Researcher: The target is a phosphoserine phosphatase, possibly just one domain of it, from a Candidatus Helarchaeota archaeon. The binder is an 89-residue minibinder.

Target sequence: MSGIELIDWKMKKMGTFKLVCFDLDGVLTVKDDSWSYIHHNLGVWEQAKEHRKLFFASKINYQQWADLDVGLWKNVSLDKINSIIQQIRVRPHIETVVQELKNRNLISVILSSGLSFFTDYVKNKFGFDFAIANSPIIGENNKLTGEIHVSVSYNDKDSVLQGFLTPYNIKLKDCIAIGDGENDIPLFKEVGFSIAFNPKNEFVAKAADVTVADGDLLEVLSIILSRL

Starting binder sequence: MDEFVEIYAAMSPELRRFLLAFLRGLDAGKDPEFKSILEQAETGDPREAARAIKSYLKSHPEAREEVRENSESSPFSAGAFLVDFLDDF

This is the structural model for those sequences.
Amino acid sequence: MSGIELIDWKMKKMGTFKLVCFDLDGVLTVKDDSWSYIHHNLGVWEQAKEHRKLFFASKINYQQWADLDVGLWKNVSLDKINSIIQQIRVRPHIETVVQELKNRNLISVILSSGLSFFTDYVKNKFGFDFAIANSPIIGENNKLTGEIHVSVSYNDKDSVLQGFLTPYNIKLKDCIAIGDGENDIPLFKEVGFSIAFNPKNEFVAKAADVTVADGDLLEVLSIILSRL
Amino acid sequence: MDEFVEIYAAMSPELRRFLLAFLRGLDAGKDPEFKSILEQAETGDPREAARAIKSYLKSHPEAREEVRENSESSPFSAGAFLVDFLDDF
């Protein structure tokens, strides 16, 4: 192996990227909002309306809003929640994407301001390495307590991911991020490479390094592989 | 007082951006009249922006229907917030 080939091999072997971070809603799932989905299925949408007004009026913060909403679900059984979760529509090709990332020794993370019920379902179904989301608390009787542990707010995905990565000595510049919304823009600005997938508007698209419009997750995979 | 207008004005700039981003993503957001309203809302007086948004939605039933059809998103999504007021528009 020549010196040039050895150097080129070591550069490719060292890899620019170690981790791929996926949003859940709109990226791995088809457009459904996990909070709204549960509210509708449990018949508490109208009660949730008043909490939403308080949050948008800046009368309560995100943690307080999450507490009020999950309070509406107090004593709902985990069996009921699981039946709701299993109806969620996922995008095609997730299994292929995850398998190819594993073949390349890339860490896969789901990072969502949604609910751990959905992210854990998708993580376990398709074999993602990690999921970071907001976790309603389950009591020993397998019913929701009405409490929630908030890990991801509406504006902090970059700091949340960085905090998660610090024990592993991985930097945001070692990550690829895939997202579709305005709440993904702070992360796009900090990661080494970003993909806007079916972005909600042109500002999201402009913030990412590449846009996939009207494509599927195989196109996202192709782009990821081209950057390795 | 108009509850929608007052809540919109009380929003942080960041939350107003989420609401404007939702609206820009609709087919209605491509209509030149609404696009102009949303562009002016970025830098204008929040109450004037809220009134213009309300007036447009009040006069465009297809836009209101589009808001309802696309409103399901995470709790911080302005789509769900807008649905709360559509019957009052």

Where does it sit?

Modeller: Across a site built from helices and loops. The binder's helices lie along the target stretch from Lys49 to Ser58 and reach over to Glu182 and Phe203, while a binder loop approaches target Trp35, Tyr62 and Tyr154. All structures and binding outcomes here are computed estimates, and none has been measured. Each design is made from, and compared with, the best so far, which we call the incumbent.

Researcher: Take I7W/S73R. Ile7, in the binder's first helix, rests against target Lys53, Phe56 and Ala57, while loop residue Ser73 has no consistent partner. What happens?

Modeller: The design comes out far behind in the prediction. It cannot be placed on the target with confidence, so there are no new contacts to read. Tryptophan may be too bulky for the space isoleucine fills, though the arginine could also be responsible.

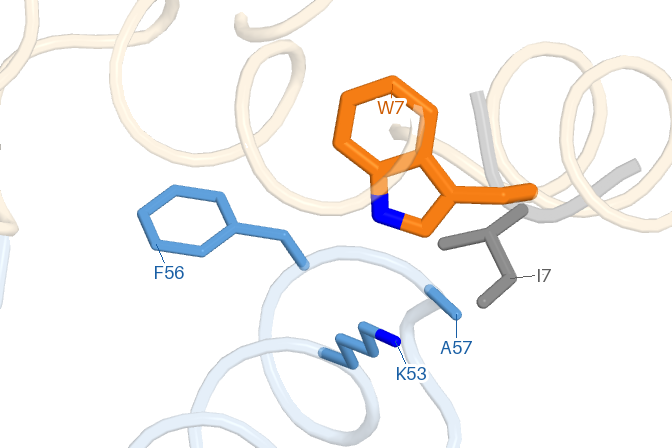
I7W beside target Lys53, Phe56 and Ala57, with the old side chain in gray, the new one in orange and target residues in blue, as in every close-up. These views use one predicted model apiece and draw its polar contacts as dashes; the text follows the consensus of the predictions, so the two can differ.

Researcher: What about S74N/F76V, in that same binder loop? Ser74 grazes target Asp33, and Phe76 nestles among target Tyr62, Ser113, Tyr154 and Asn183.

Modeller: The pair is predicted to be tolerated, with no real gain, so the incumbent stays. Asn74 still only grazes Asp33. Val76 keeps Tyr62, Tyr154 and Asn183 but not Ser113, and binder Arg24 leaves target Phe203. A smaller, branched hydrophobic residue apparently suffices in this context.

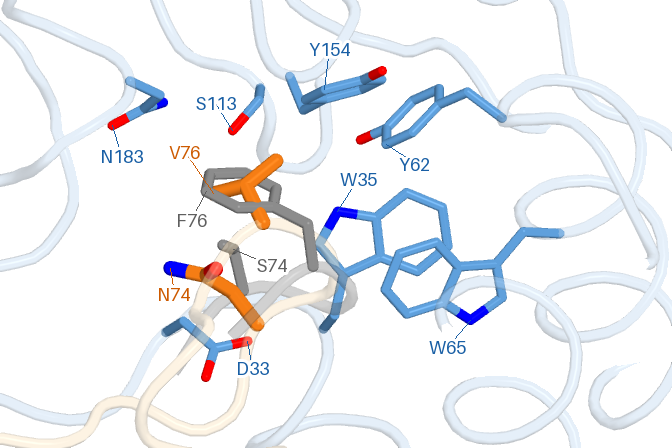
S74N/F76V with target Asp33, Trp35, Tyr62, Trp65, Ser113, Tyr154 and Asn183.

Researcher: I7F/L15Q changes Ile7 again, along with Leu15 in the second helix, which lies against target Phe55, Phe56 and Tyr154. How does it fare?

Modeller: It is predicted to be severely damaging, and no reliable binding arrangement emerges. Both designs with an aromatic at position 7 fit the idea of a tight space there. But glutamine also puts a polar group against an aromatic patch, so the blame cannot be divided.

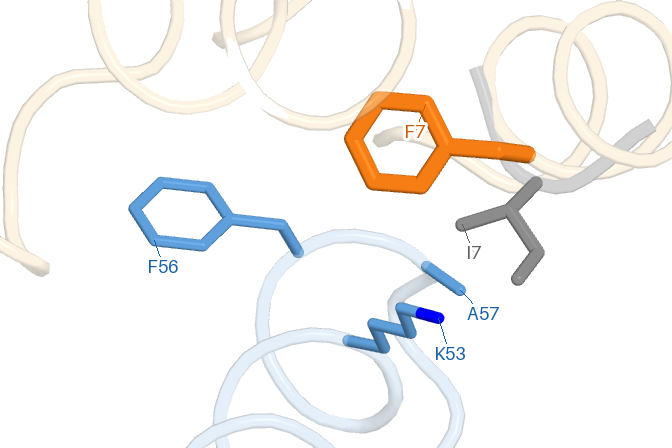
I7F with target Lys53, Phe56 and Ala57.

Researcher: And E72D/A78V? Binder loop residue Glu72 touches target Ser36 and hydrogen-bonds to His40, close to the like charge of Asp32. Ala78, in the sixth helix, just brushes target Phe56.

Modeller: This comes out ahead in the prediction and becomes the incumbent. Asp72 lies lightly against target Lys200, and Val78 brushes Phe56 and Glu182. Moving an acid away from Asp32 may relieve repulsion, and valine adds some nonpolar surface, but neither substitution is tested alone.

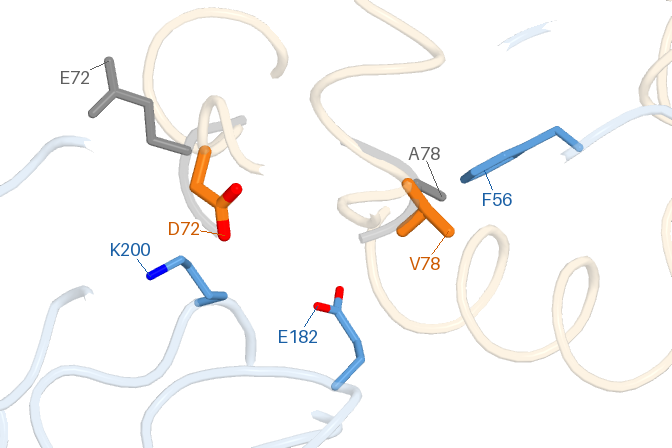
E72D/A78V with target Phe56, Glu182 and Lys200, the old binder overlaid on the new pose.

Researcher: E14D shortens a second-helix glutamate that hydrogen-bonds to target Asn155. Does that matter?

Modeller: Predicted binding is essentially unchanged, and Glu14 stays. Aspartate makes no lasting contact with the target, which suggests that the hydrogen bond contributes little.

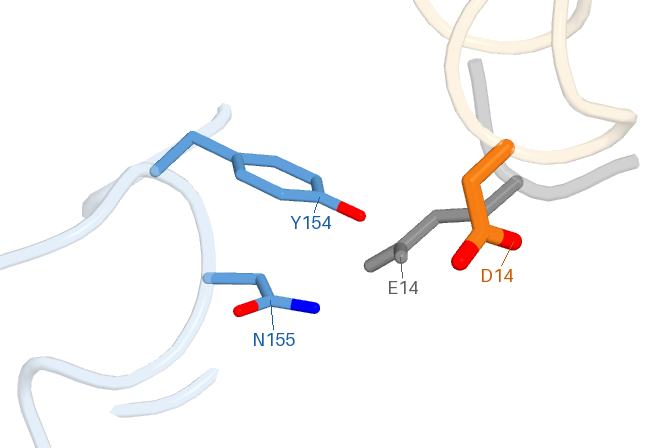
E14D with target Tyr154 and Asn155.

Researcher: Further along that helix, Phe22 makes only glancing contact with target Glu182 and Asn201. What does F22A do?

Modeller: It is predicted to diminish binding. Ala22 keeps just a faint touch on Asn201. Such light contacts hardly explain the loss, so perhaps the large side chain also supports the binder's own helices.

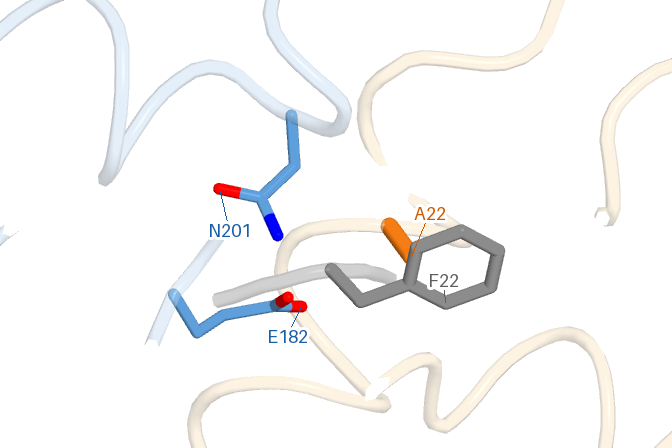
F22A with target Glu182 and Asn201.

Researcher: In A21K/V78H, binder Ala21 starts against target Phe203, and Val78 at the fringe of target Phe56 and Glu182. What is the outcome?

Modeller: The incumbent holds, as this design falls behind in the prediction. Lys21 still meets Phe203, His78 settles against Phe56, and binder Ser12 gains a backbone hydrogen bond to target Ser58. The contacts do not account for the decline, although larger, more polar side chains may be costly to bury here.

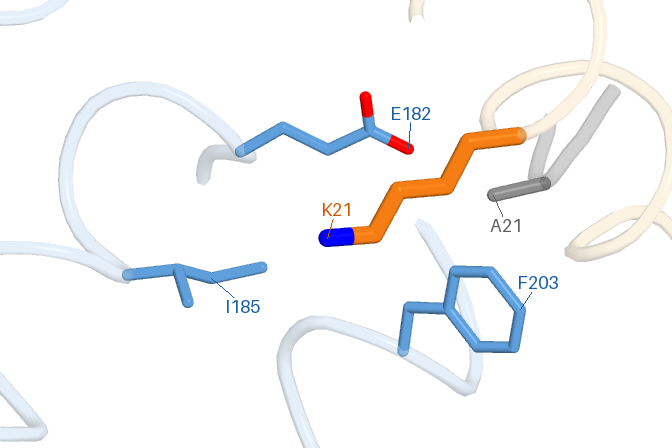
A21K with target Glu182, Ile185 and Phe203.

Researcher: Now S74K by itself. The binder's loop serine only skims target Asp33 and Arg52.

Modeller: That substitution is predicted to boost binding and is carried forward. Lys74 forms salt bridges with target Asp23 and Asp180, lies along Asp25 and hydrogen-bonds to its backbone. Binder Ala80 also gains a backbone hydrogen bond to target Arg52. The likely reason is reach combined with charge: lysine delivers a positive group into an acidic cluster that neither serine nor asparagine reaches.

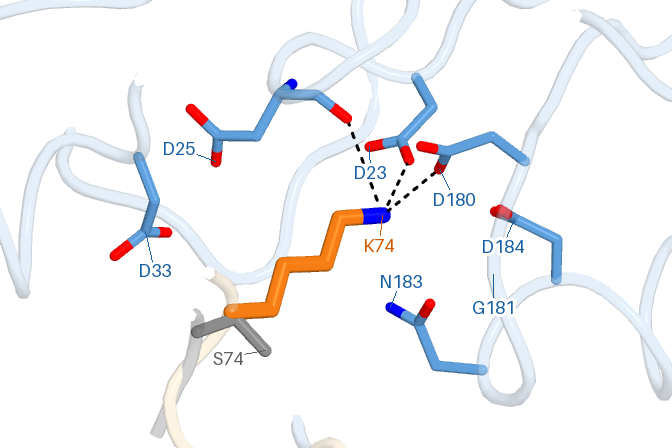
S74K with target Asp23, Asp25, Asp33, Asp180, Gly181, Asn183 and Asp184.

Researcher: How about F18Q/S71L? Phe18, in the second helix, leans on target Glu182 and Phe203, and loop residue Ser71 is just within reach of target Lys200.

Modeller: The prediction puts it far behind. Gln18 hydrogen-bonds to Tyr154 and keeps Glu182, while Leu71 remains marginal. Binder Arg17 gains a salt bridge to Glu182, but binder Glu14 comes near that same acid. In the binder's loop, Ser73 and Pro75 lose backbone hydrogen bonds to target Ser36 and Arg52, and Lys74 no longer lies along Asp25. A loosened loop may be the cost, and either substitution could cause it.

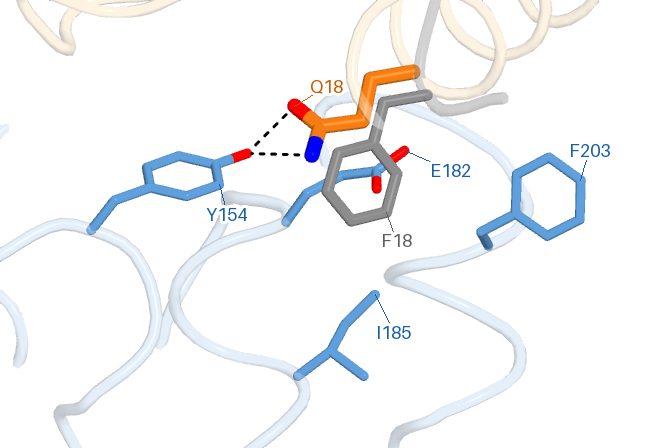
F18Q with target Tyr154, Glu182, Ile185 and Phe203.

Researcher: Binder Phe76 now sits among target Trp65, Ser113, Tyr154 and Asn183. What comes of F76M?

Modeller: Methionine is predicted to be damaging. It keeps Trp65 and Tyr154 and adds Tyr62, but gives up Ser113 and Asn183. Since valine is tolerated in an earlier background and retains Asn183, shape may matter more than aromaticity, with a flexible chain fitting this pocket less well.

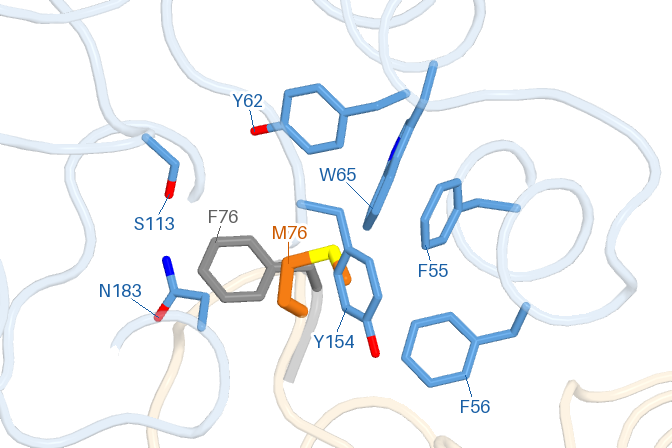
F76M with target Phe55, Phe56, Tyr62, Trp65, Ser113, Tyr154 and Asn183.

Researcher: F18N/P75H replaces Phe18, still against target Glu182 and Phe203, and loop residue Pro75, which contacts target Trp35 and Trp65 and has a backbone hydrogen bond to Arg52. Where does it land?

Modeller: The combination is predicted to be advantageous and takes over as incumbent. His75 keeps both tryptophans and the Arg52 bond, and adds a backbone hydrogen bond to target Asp33. Asn18 has only slight contact with its neighbours, while binder Val78 closes against Glu182. Unlike proline, histidine has a backbone NH to donate, which may anchor the loop. The credit belongs to the pair, but an aromatic at position 18 is evidently dispensable here.

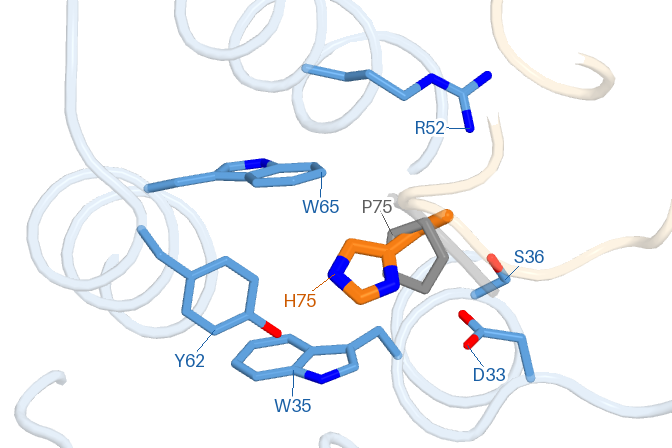
P75H with target Asp33, Trp35, Ser36, Arg52, Tyr62 and Trp65.

Researcher: What of N70I/A80H? Asn70, in the binder's fifth helix, grazes target Lys200 and Asn201, and Ala80, in the sixth, grazes target Arg52.

Modeller: Together they are predicted to diminish binding. His80 presses against Trp45 and Arg52, and Ile70 hardly reaches Lys200. Meanwhile His75 loses its bond to Arg52, and Val78 parts from Glu182. Extra bulk at position 80 may displace the loop, though the isoleucine cannot be excluded.

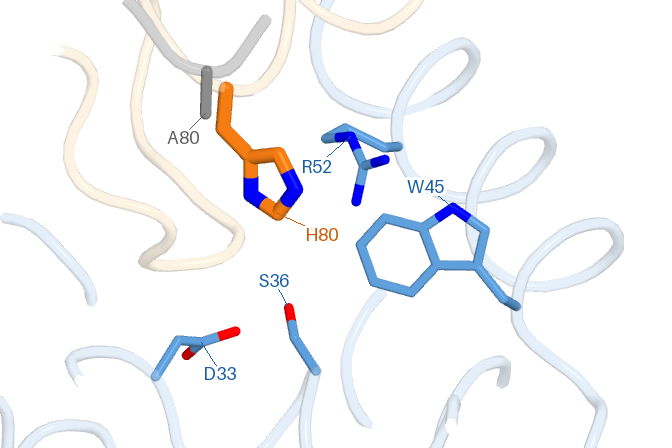
A80H with target Asp33, Ser36, Trp45 and Arg52.

Researcher: L15F/F81N alters binder residues in the second and sixth helices that both rest on target Phe56. What is expected?

Modeller: A large loss of predicted binding. Phe15 spreads over Phe55, Phe56 and Tyr154, and Asn81 stays beside Phe56. Despite some gains elsewhere, binder Ile7, Ala21 and Ser73 lose contact with target Ala57, Phe203 and Ser36, respectively. Asparagine is probably poor cover for an aromatic ring, and the larger residue at 15 may shift the helices.

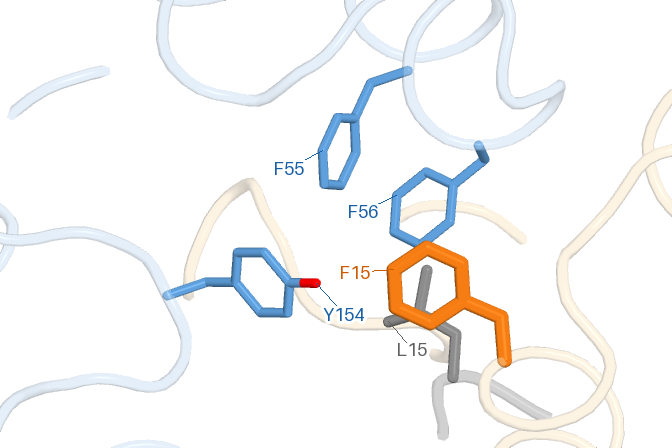
L15F with target Phe55, Phe56 and Tyr154.

Researcher: And L15Y/H75Y? Binder Leu15 rests on target Phe56, while His75 meets target Trp35 and Trp65 and has backbone bonds to Asp33 and Arg52.

Modeller: It comes out behind in the prediction. Tyr15 adds Phe55 and Tyr154. Tyr75 keeps histidine's contacts, reaches target His39 and Trp45, and hydrogen-bonds to Trp65, Asp69 and the backbone of Ala48. Yet the binder's Ser73 bond to Ser36 disappears, as do the contacts of Asp72 with Lys200 and Val78 with Glu182. The larger rings may win local contacts at the expense of the overall fit.

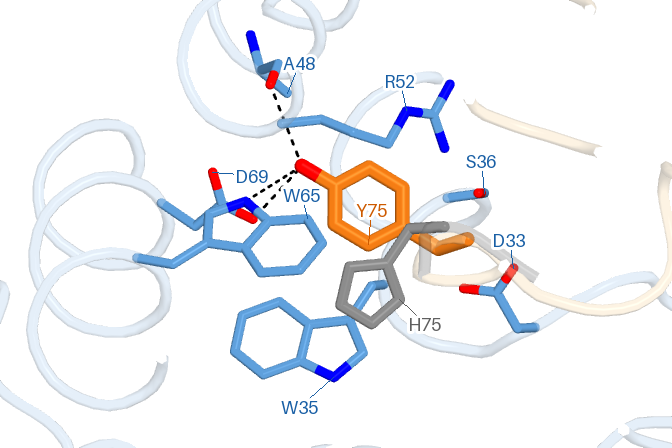
H75Y with target Asp33, Trp35, Ser36, Ala48, Arg52, Trp65 and Asp69.

Researcher: Binder Phe22 now lies against target Asn201 and Phe203. How does F22L compare?

Modeller: It comes out level in the prediction, so Phe22 remains. Leu22 keeps Asn201 but not Phe203, and the contacts of binder Ser73 with Ser36 and Val78 with Glu182 lapse, so losing those is not necessarily costly. Set beside alanine, leucine suggests that position 22 needs hydrophobic bulk more than a ring.

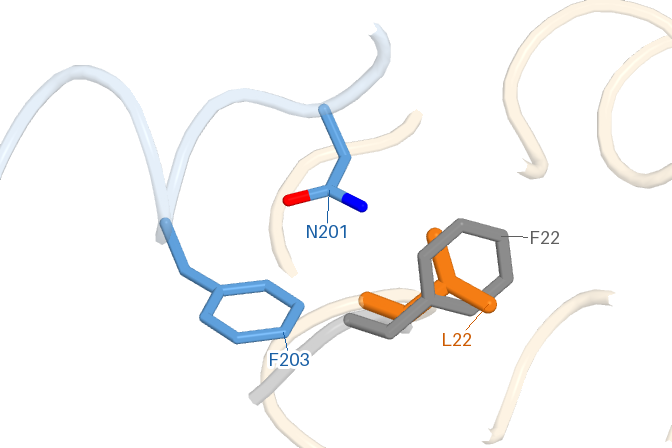
F22L with target Asn201 and Phe203.

Researcher: M11E/S77K changes two binder loop residues. Met11 lies on target Phe56, and Ser77 brushes target Phe56 and Glu182. What follows?

Modeller: This is predicted to be heavily damaging, and the binder sits differently on the target. Glu11 forms a salt bridge with Arg52. Lys77 forms one with Asp33 and a backbone hydrogen bond to Asp32, but lies near the like charge of Arg52. Placing charges beside Phe56 plausibly disrupts the original fit, and the new salt bridges do not compensate.

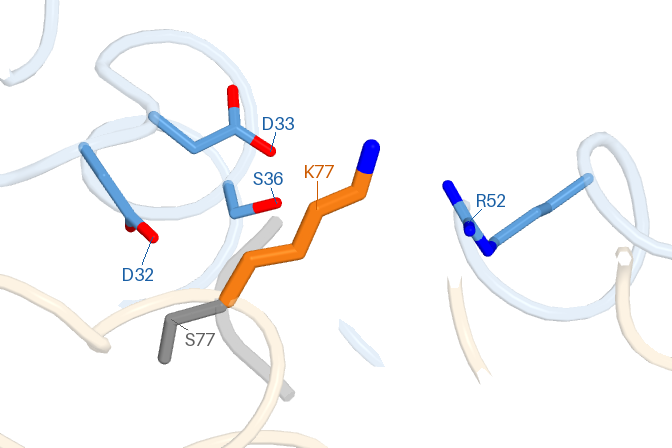
S77K with target Asp32, Asp33, Ser36 and Arg52, the old binder overlaid on the new pose.

Researcher: Which design is best overall?

Modeller: The one carrying F18N/E72D/S74K/P75H/A78V. It comes out far ahead of the start in the prediction, with a confidently modelled interface.

Final binder sequence: MDEFVEIYAAMSPELRRNLLAFLRGLDAGKDPEFKSILEQAETGDPREAARAIKSYLKSHPEAREEVRENSDSKHFSVGAFLVDFLDDF

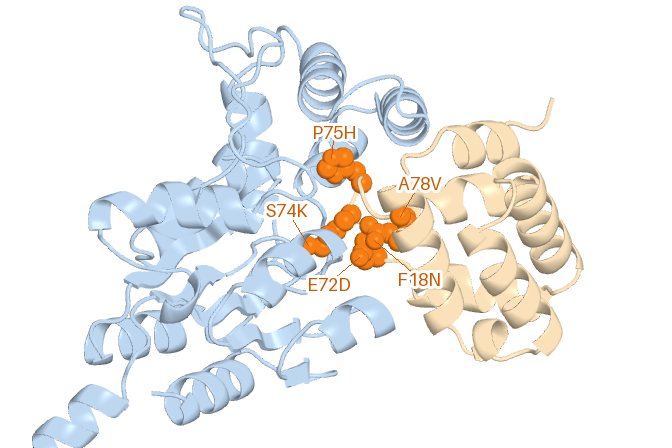
The whole final complex, with the target in pale blue, the binder in pale orange and side chains that differ from the start as orange spheres.

Researcher: So what does this target want from a binder?

Modeller: The predictions favor nonpolar cover for target Phe56, supplied by binder Ile7, Met11, Leu15 and Phe81. Beside that patch, binder Glu3 and Asp84 form salt bridges with target Lys53 and Arg52, though neither is varied.

In the binder's loop, they favor lysine at 74 reaching target Asp23 and Asp180, the only gain traced to a single substitution. They also favor histidine at 75 against the target's tryptophans and phenylalanine at 76 near Tyr154, with valine tolerated there in one design. Position 22 suits a bulky hydrophobic residue. Asn18, Asp72 and Val78 are favored only as members of pairs.

They disfavor alanine at 22 and methionine at 76. On the evidence of paired substitutions, they also disfavor aromatics at 7 or 15, polar or charged replacements around target Phe56, and larger residues that add contacts while unsettling the loop.